# Reshaping a nanobody against a UPF0235 protein

The target is A2W00_00375, a small UPF0235 protein from an unclassified Candidatus Eisenbacteria organism. The binding site spans two helical stretches, a strand and neighbouring loops.

Target sequence: MSARIAVRVHPGARRAGLQGWRDDGALRIAVAAPPEGGRANRALLELLSDVLGVRRSALTLVRGASARDKVVDVRGLEAAELRRRIAVALREQEGGASD

Starting nanobody: QVQLQESGGGLVQAGGSLRLSCAASGNIVSIMFMGWYRQAPGKEREFVASIFRGGLIDYADSVKGRFTISRDNAKNTVYLQMNSLKPEDTAVYYCAVSVRLAGRPYEYELYWGQGTQVTVSS

This is the structural model for those sequences.
């Protein structure tokens, strides 16, 4: 089983992290890697691996390799659990920032 | 706060070797990637080599077989061994690292070194 998540990526950011949901349901993500050579895509998937608590091999970029709007397939999670883990990560970022 | 200490640059004759190093220090919890970029006069900064956590290594085509990137995780240090140097390798070489600091879950920052000059004479 797998679930997909739409993301809007801001490459080359000085500070990476989750930036919240867009109105269209996509997750906004900044990545701290230069964009060329697929390095921003690789950084995105490594960040999502941390956020979702899954192995990097469970993540596949299935759309948007050259675009800021991307779709990532996540093997081994159902959609509800994927969303729950993102909600937890967003709250942890907020709590960590105030700490 | 992260500081990058680059070293190992200099002047060398064509065919020679240099080894660059870049040590990252600060309140670092995790390193996502470390890499090397270079910029020659009048040109844009270009990718040279990178190593991601998990050990995935990439090289620019122009340096494959001549340059080797490696990392010492205990010292948060990345190295670039540059062999068979050519005048075309002359550039300022920049270390780039993406790190997560304590107290910031899921947030990585990109830091650039100040650069080290490599000059290869013919």
């Amino acid at each position: 089983m797998s679930a997909r998540i739409a993301v809007r990526v801001h490459p080359g950011a000085r500070r990476a992290g989750l930036q919240g949901w867009r109105d269209d349901g996509a997750l906004r993500i900044a990545v701290a890697a230069p964009p060329e050579g697929g390095r921003a895509n690789r950084a995105l998937l490594e960040l999502l691996s941390d956020v979702l608590g899954v192995r990097r091999s469970a993540l596949t970029l299935v759309r948007g390799a050259s675009a800021r709007d991307k779709v990532v397939d996540v093997r081994g999670l159902e959609a509800a659990e994927l969303r729950r883990r993102i909600a937890v990560a967003l709250r942890e970022q907020e709590g960590g920032a105030s700490d | 706060q992260v500081q990058l200490q680059e070293s190992g640059g200099g002047l060398v004759q064509a065919g020679g070797s240099l080894r660059l190093s870049c040590a990252a220090s600060g309140n670092i919890v995790s390193i996502m990637f470390m890499g090397w970029y270079r910029q020659a006069p009048g040109k844009e900064r270009e990718f040279v080599a990178s190593i991601f956590r998990g050990g995935l290594i990439d090289y620019a085509d122009s340096v494959k077989g001549r340059f080797t990137i490696s990392r010492d995780n205990a010292k948060n240090t990345v190295y670039l061994q540059m062999n068979s140097l050519k005048p075309e390798d002359t550039a300022v070489y920049y270390c780039a690292v993406s790190v997560r600091l304590a107290g910031r879950p899921y947030e990585y920052e990109l830091y650039w070194g100040q650069g080290t000059q490599v000059t290869v004479s013919s």

Every structure and binding effect here is computed, not measured. Numbering is sequential along each chain, with no antibody scheme. Each mutant is built on and compared with the best design so far, called the reference.

## Histidine in place of Tyr108

Q: In the binder's CDR3 loop, Tyr108 rests on target Leu47, hydrogen-bonds to Asp50 and pairs backbones with Ala16. Can histidine stand in?

A: Computed binding falls steeply. No reliable complex emerges, perhaps because the shorter ring cannot reach both Leu47 and Asp50.

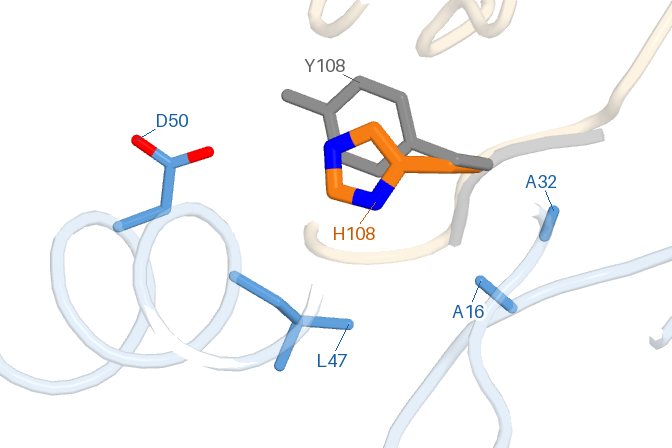
Histidine (orange) in place of Tyr108 (gray), with target Ala16, Leu47 and Asp50 (blue). Throughout, dashed lines are the polar contacts of just the one model drawn; the text follows the consensus of the predictions, so the two can differ.

## Arginine in place of Leu56, asparagine in place of Ser98

Q: Leu56 touches target Arg42, and Ser98 hydrogen-bonds to the backbone of target Ala32. What do arginine and asparagine bring?

A: The mutant is predicted to bind far more tightly and becomes the reference. Arg56 meets the like-charged Arg42, and Asn98 only grazes Ala32. Binder Phe33 gains contact with Ala32, while binder Tyr37 and Trp112 leave target Pro34. These shifts don't readily explain the gain.

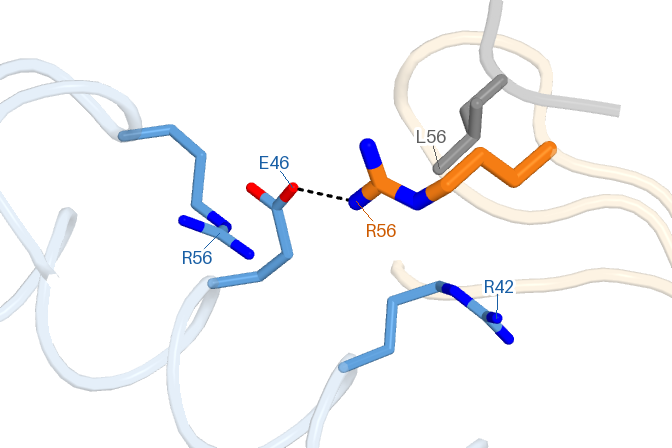
Arginine in place of Leu56, with target Arg42 and Glu46.

## Valine in place of Asp58, isoleucine in place of Tyr108

Q: Asp58 touches target Arg39 and salt-bridges Arg42, while Tyr108 engages target Ala16, Leu47 and Asp50. How do valine and isoleucine fare?

A: They are expected to hurt badly, leaving the binder's placement uncertain. Neither side chain can form the old polar bonds, though their separate costs are unknown.

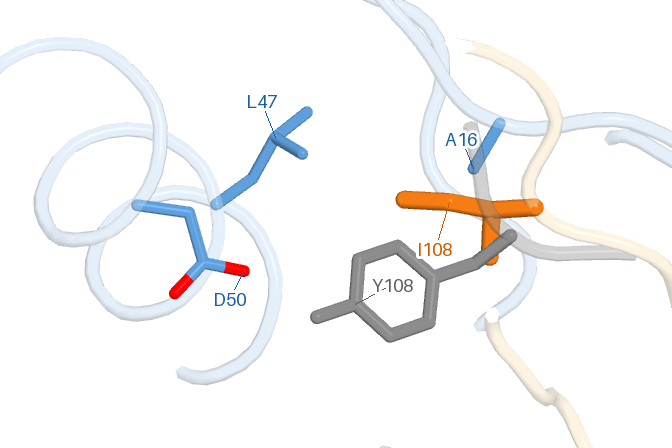
Isoleucine in place of Tyr108, overlaid on the earlier pose, with target Ala16, Leu47 and Asp50.

## Tyrosine in place of Phe52, glutamate in place of Asp58

Q: Phe52 lies against target Arg39, Arg42 and Ala43, and Asp58 contacts the same arginines. What happens with the slightly larger tyrosine and glutamate?

A: Much weaker binding is predicted, with no dependable pose. One or both may be too long for this patch.

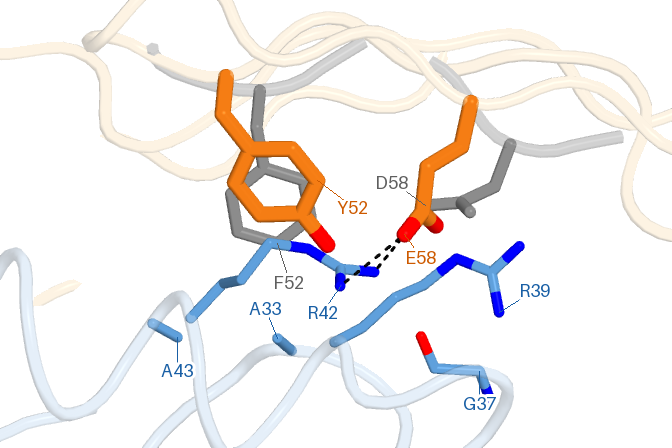
Tyrosine and glutamate in place of Phe52 and Asp58, with target Arg39, Arg42 and Ala43.

## Glycine in place of Arg56

Q: Binder Arg56 leans on target Arg42. What if glycine removes that side chain?

A: Computed binding holds steady, and the reference stays. Glycine hardly reaches Arg42, so arginine looks dispensable. The earlier gain probably comes from Asn98, though losing leucine could also matter.

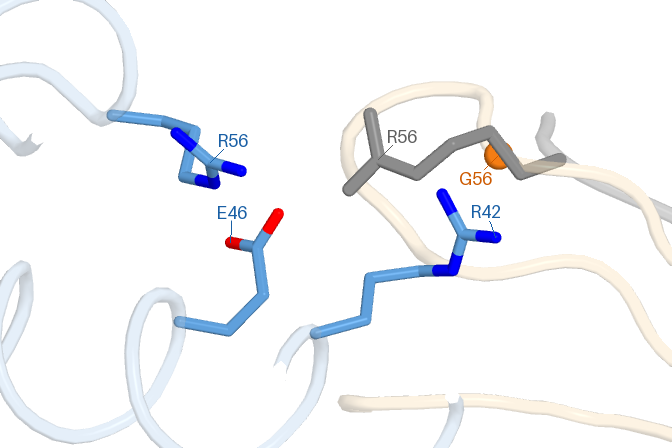
Glycine in place of binder Arg56, with target Arg42 and Glu46.

## Histidine in place of Tyr106

Q: Tyr106 sits against target Asp50, Val51 and Ala89 and hydrogen-bonds to Glu92. Will histidine serve?

A: This mutant is predicted to bind far more weakly and cannot be placed reliably. A smaller, more polar ring may bridge the helices poorly.

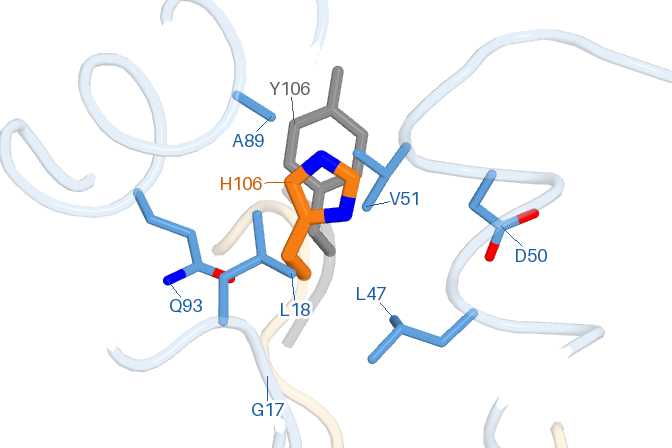
Histidine in place of Tyr106, overlaid on the earlier pose, with target Asp50, Val51 and Ala89.

## Isoleucine in place of Glu107

Q: Glu107 touches target Gln93. How does nonpolar isoleucine compare?

A: Computed binding goes up, making this the reference. Ile107 keeps Gln93 and adds target Arg15, plausibly trading a charge that has no salt bridge for extra packing.

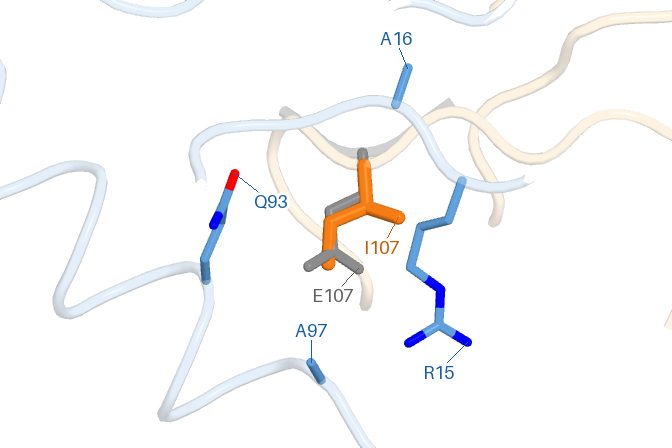
Isoleucine in place of Glu107, with target Arg15 and Gln93.

## Tyrosine in place of Phe52, alanine in place of Asp58

Q: Phe52 covers target Arg39, Arg42 and Ala43, and Asp58 pairs with Arg42. What about tyrosine alongside a small alanine?

A: Computed binding drops sharply. Tyr52 now hydrogen-bonds to the Arg39 backbone, while Ala58 touches Arg39 but forms no salt bridge. Tyrosine, shared with the earlier mutant at these positions, is a suspect, but its effect is not isolated.

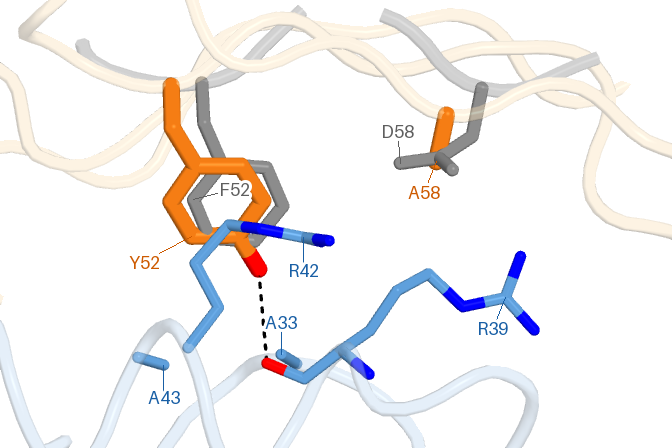
Tyrosine and alanine in place of Phe52 and Asp58, with target Arg39, Arg42 and Ala43.

## Aspartate in place of Gly54

Q: Gly54, in CDR2, makes no consistent contact with the target. What does aspartate do there?

A: Predicted binding is about the same, so glycine stays. Asp54 sits near the like-charged target Glu46, and binder Tyr106 loses its packing against target Glu92, at no evident net cost.

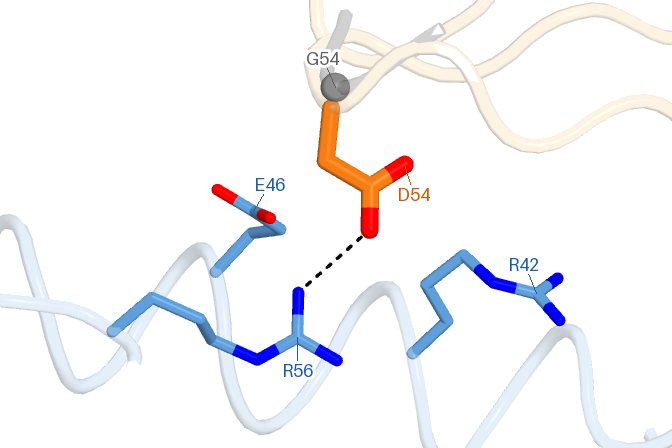
Aspartate in place of Gly54, with target Arg42 and Glu46.

## Serine in place of Asp58

Q: Asp58 forms a salt bridge with target Arg42. What follows from uncharged serine?

A: Computed binding scarcely moves, and the reference stands. Serine only brushes target Arg39 and Arg42. The bridge seems optional, which casts suspicion on the changes at 52 and 108 in the earlier pairs.

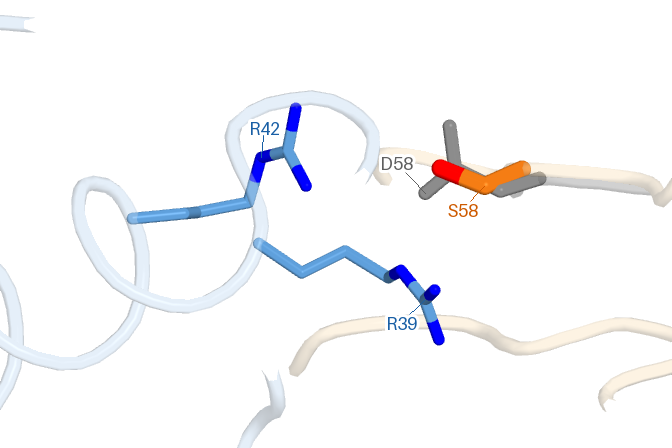
Serine in place of Asp58, with target Arg39 and Arg42.

## Tryptophan in place of Asn98

Q: Asn98 rests against target Ala32. How does the much larger tryptophan do?

A: It is expected to hurt greatly. Trp98 reaches target Ala16, Val31, Ala32 and Ala43, but binder Phe33 loses target Ala32 and Ala33. The big ring probably displaces a useful neighbour.

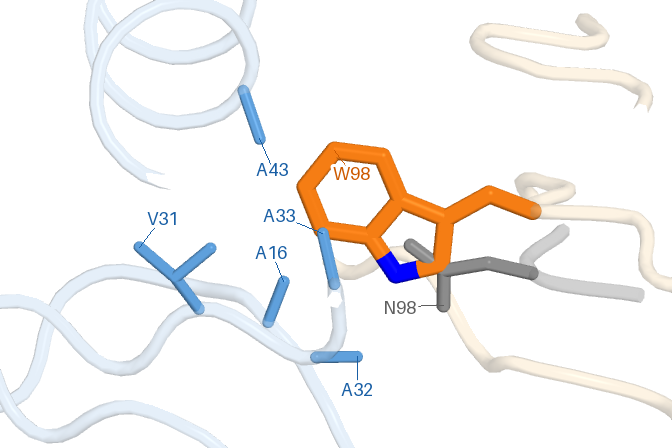
Tryptophan in place of Asn98, with target Ala16, Val31, Ala32 and Ala43.

## Aspartate in place of Gly54, serine in place of Asp58

Q: Gly54 has no regular partner, and Asp58 pairs with target Arg42. What happens when aspartate and serine arrive together?

A: Predicted binding stays level, and neither change is kept. Asp54 takes over the Arg42 salt bridge, though near target Glu46, while Ser58 skims target Arg39. The charge pair apparently relocates without net benefit.

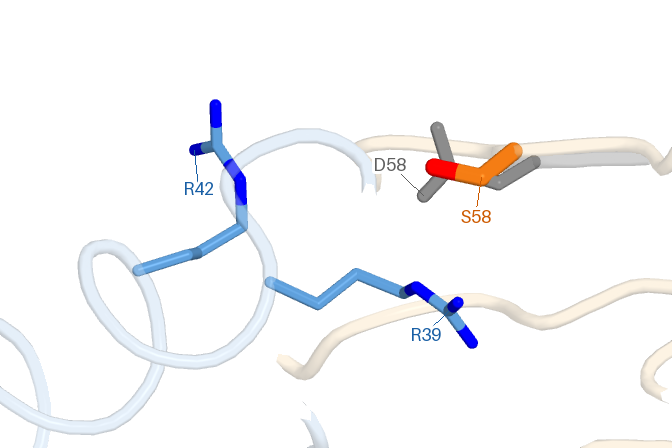
Serine in place of Asp58, with target Arg39 and Arg42.

## Tyrosine in place of Arg53

Q: Arg53 salt-bridges target Glu46 and Asp50 and hydrogen-bonds to the Glu46 backbone. How does tyrosine compare?

A: Computed binding goes down. Tyr53 finds no lasting contact, suggesting that this acidic patch prefers a long, positive side chain.

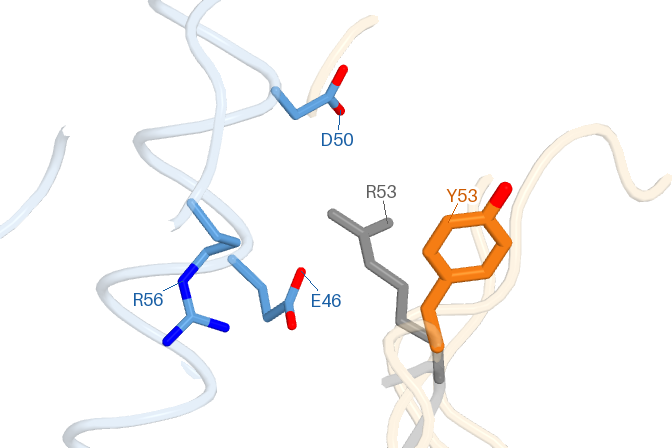
Tyrosine in place of Arg53, with target Glu46 and Asp50.

## Serine in place of Gly103, isoleucine in place of Tyr106

Q: Gly103 grazes target Gly96, while Tyr106 contacts target Asp50, Val51, Ala89, Glu92 and Gln93. What do serine and isoleucine do?

A: The mutant is predicted to bind more weakly. Ser103 stays peripheral, and binder Pro105 picks up Gly96. Ile106 keeps Val51, Ala89 and Gln93 but loses Asp50 and the Glu92 hydrogen bond, a likely though unproven cause.

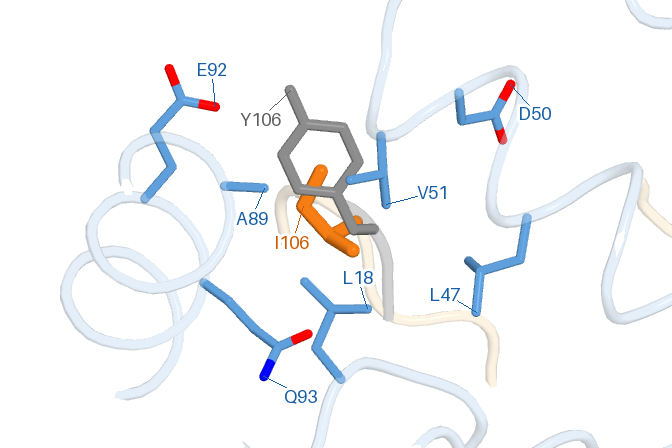
Isoleucine in place of Tyr106, with target Asp50, Val51, Ala89 and Glu92.

## Aspartate in place of Glu109

Q: Glu109 lies against target Arg15 in a salt bridge. Does shortening it to aspartate matter?

A: The change is expected to help and joins the reference. Asp109 makes the same contacts, so they don't explain the gain. A less flexible side chain may hold the bridge more steadily.

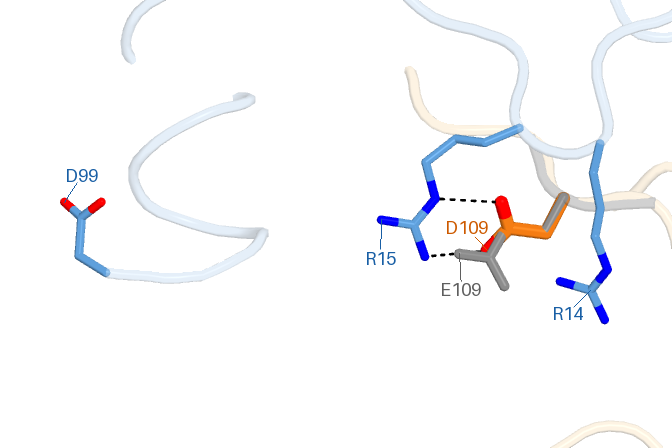
Aspartate in place of Glu109, with target Arg14 and Arg15.

## Aspartate in place of Leu110

Q: Leu110 touches target Arg14 and Ala32 and pairs backbones with Arg14. Does aspartate suit a spot beside that arginine?

A: Computed binding plunges, and no trustworthy pose remains. This spot probably needs nonpolar packing more than an opposite charge.

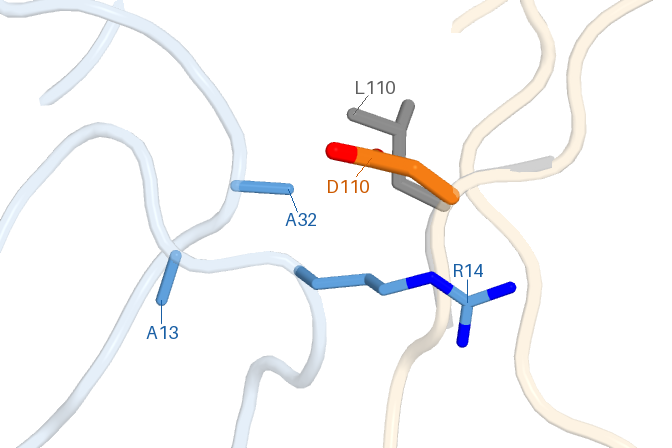
Aspartate in place of Leu110, overlaid on the earlier pose, with target Arg14 and Ala32.

## The resulting design

The best design carries Arg56, Asn98, Ile107 and Asp109. Its interface is modelled with confidence, and it is predicted to bind far more tightly than the starting nanobody.

Final sequence: QVQLQESGGGLVQAGGSLRLSCAASGNIVSIMFMGWYRQAPGKEREFVASIFRGGRIDYADSVKGRFTISRDNAKNTVYLQMNSLKPEDTAVYYCAVNVRLAGRPYIYDLYWGQGTQVTVSS

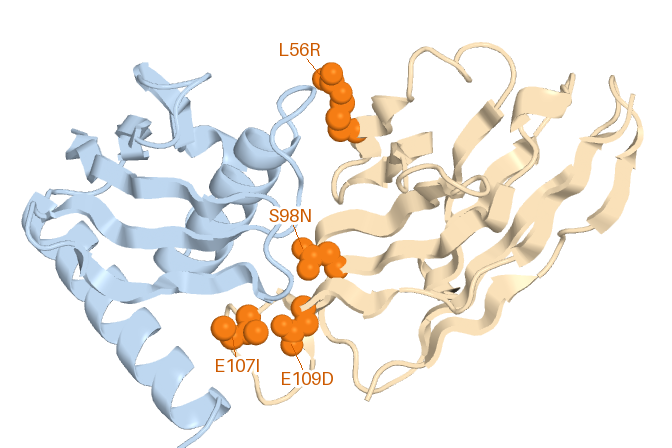
The final complex, with the target pale blue, the binder pale orange and changed side chains as orange spheres.

## What this target wants

The predictions favor an interface carried largely by CDR3: tyrosines at 106 and 108 against the helices, and leucine at 110 beside target Arg14 and Ala32. Around target Arg15, they prefer nonpolar isoleucine at 107 and a short acid at 109. Position 98 appears to suit a modest side chain such as asparagine.

In CDR2, they favor arginine at 53 facing target Glu46 and Asp50, and probably phenylalanine at 52. Positions 54, 56 and 58 each tolerate the single change tested.

The changes to avoid, by these predictions, are histidine at 106 or 108, tryptophan's bulk at 98, an acid at 110 and loss of the positive charge at 53.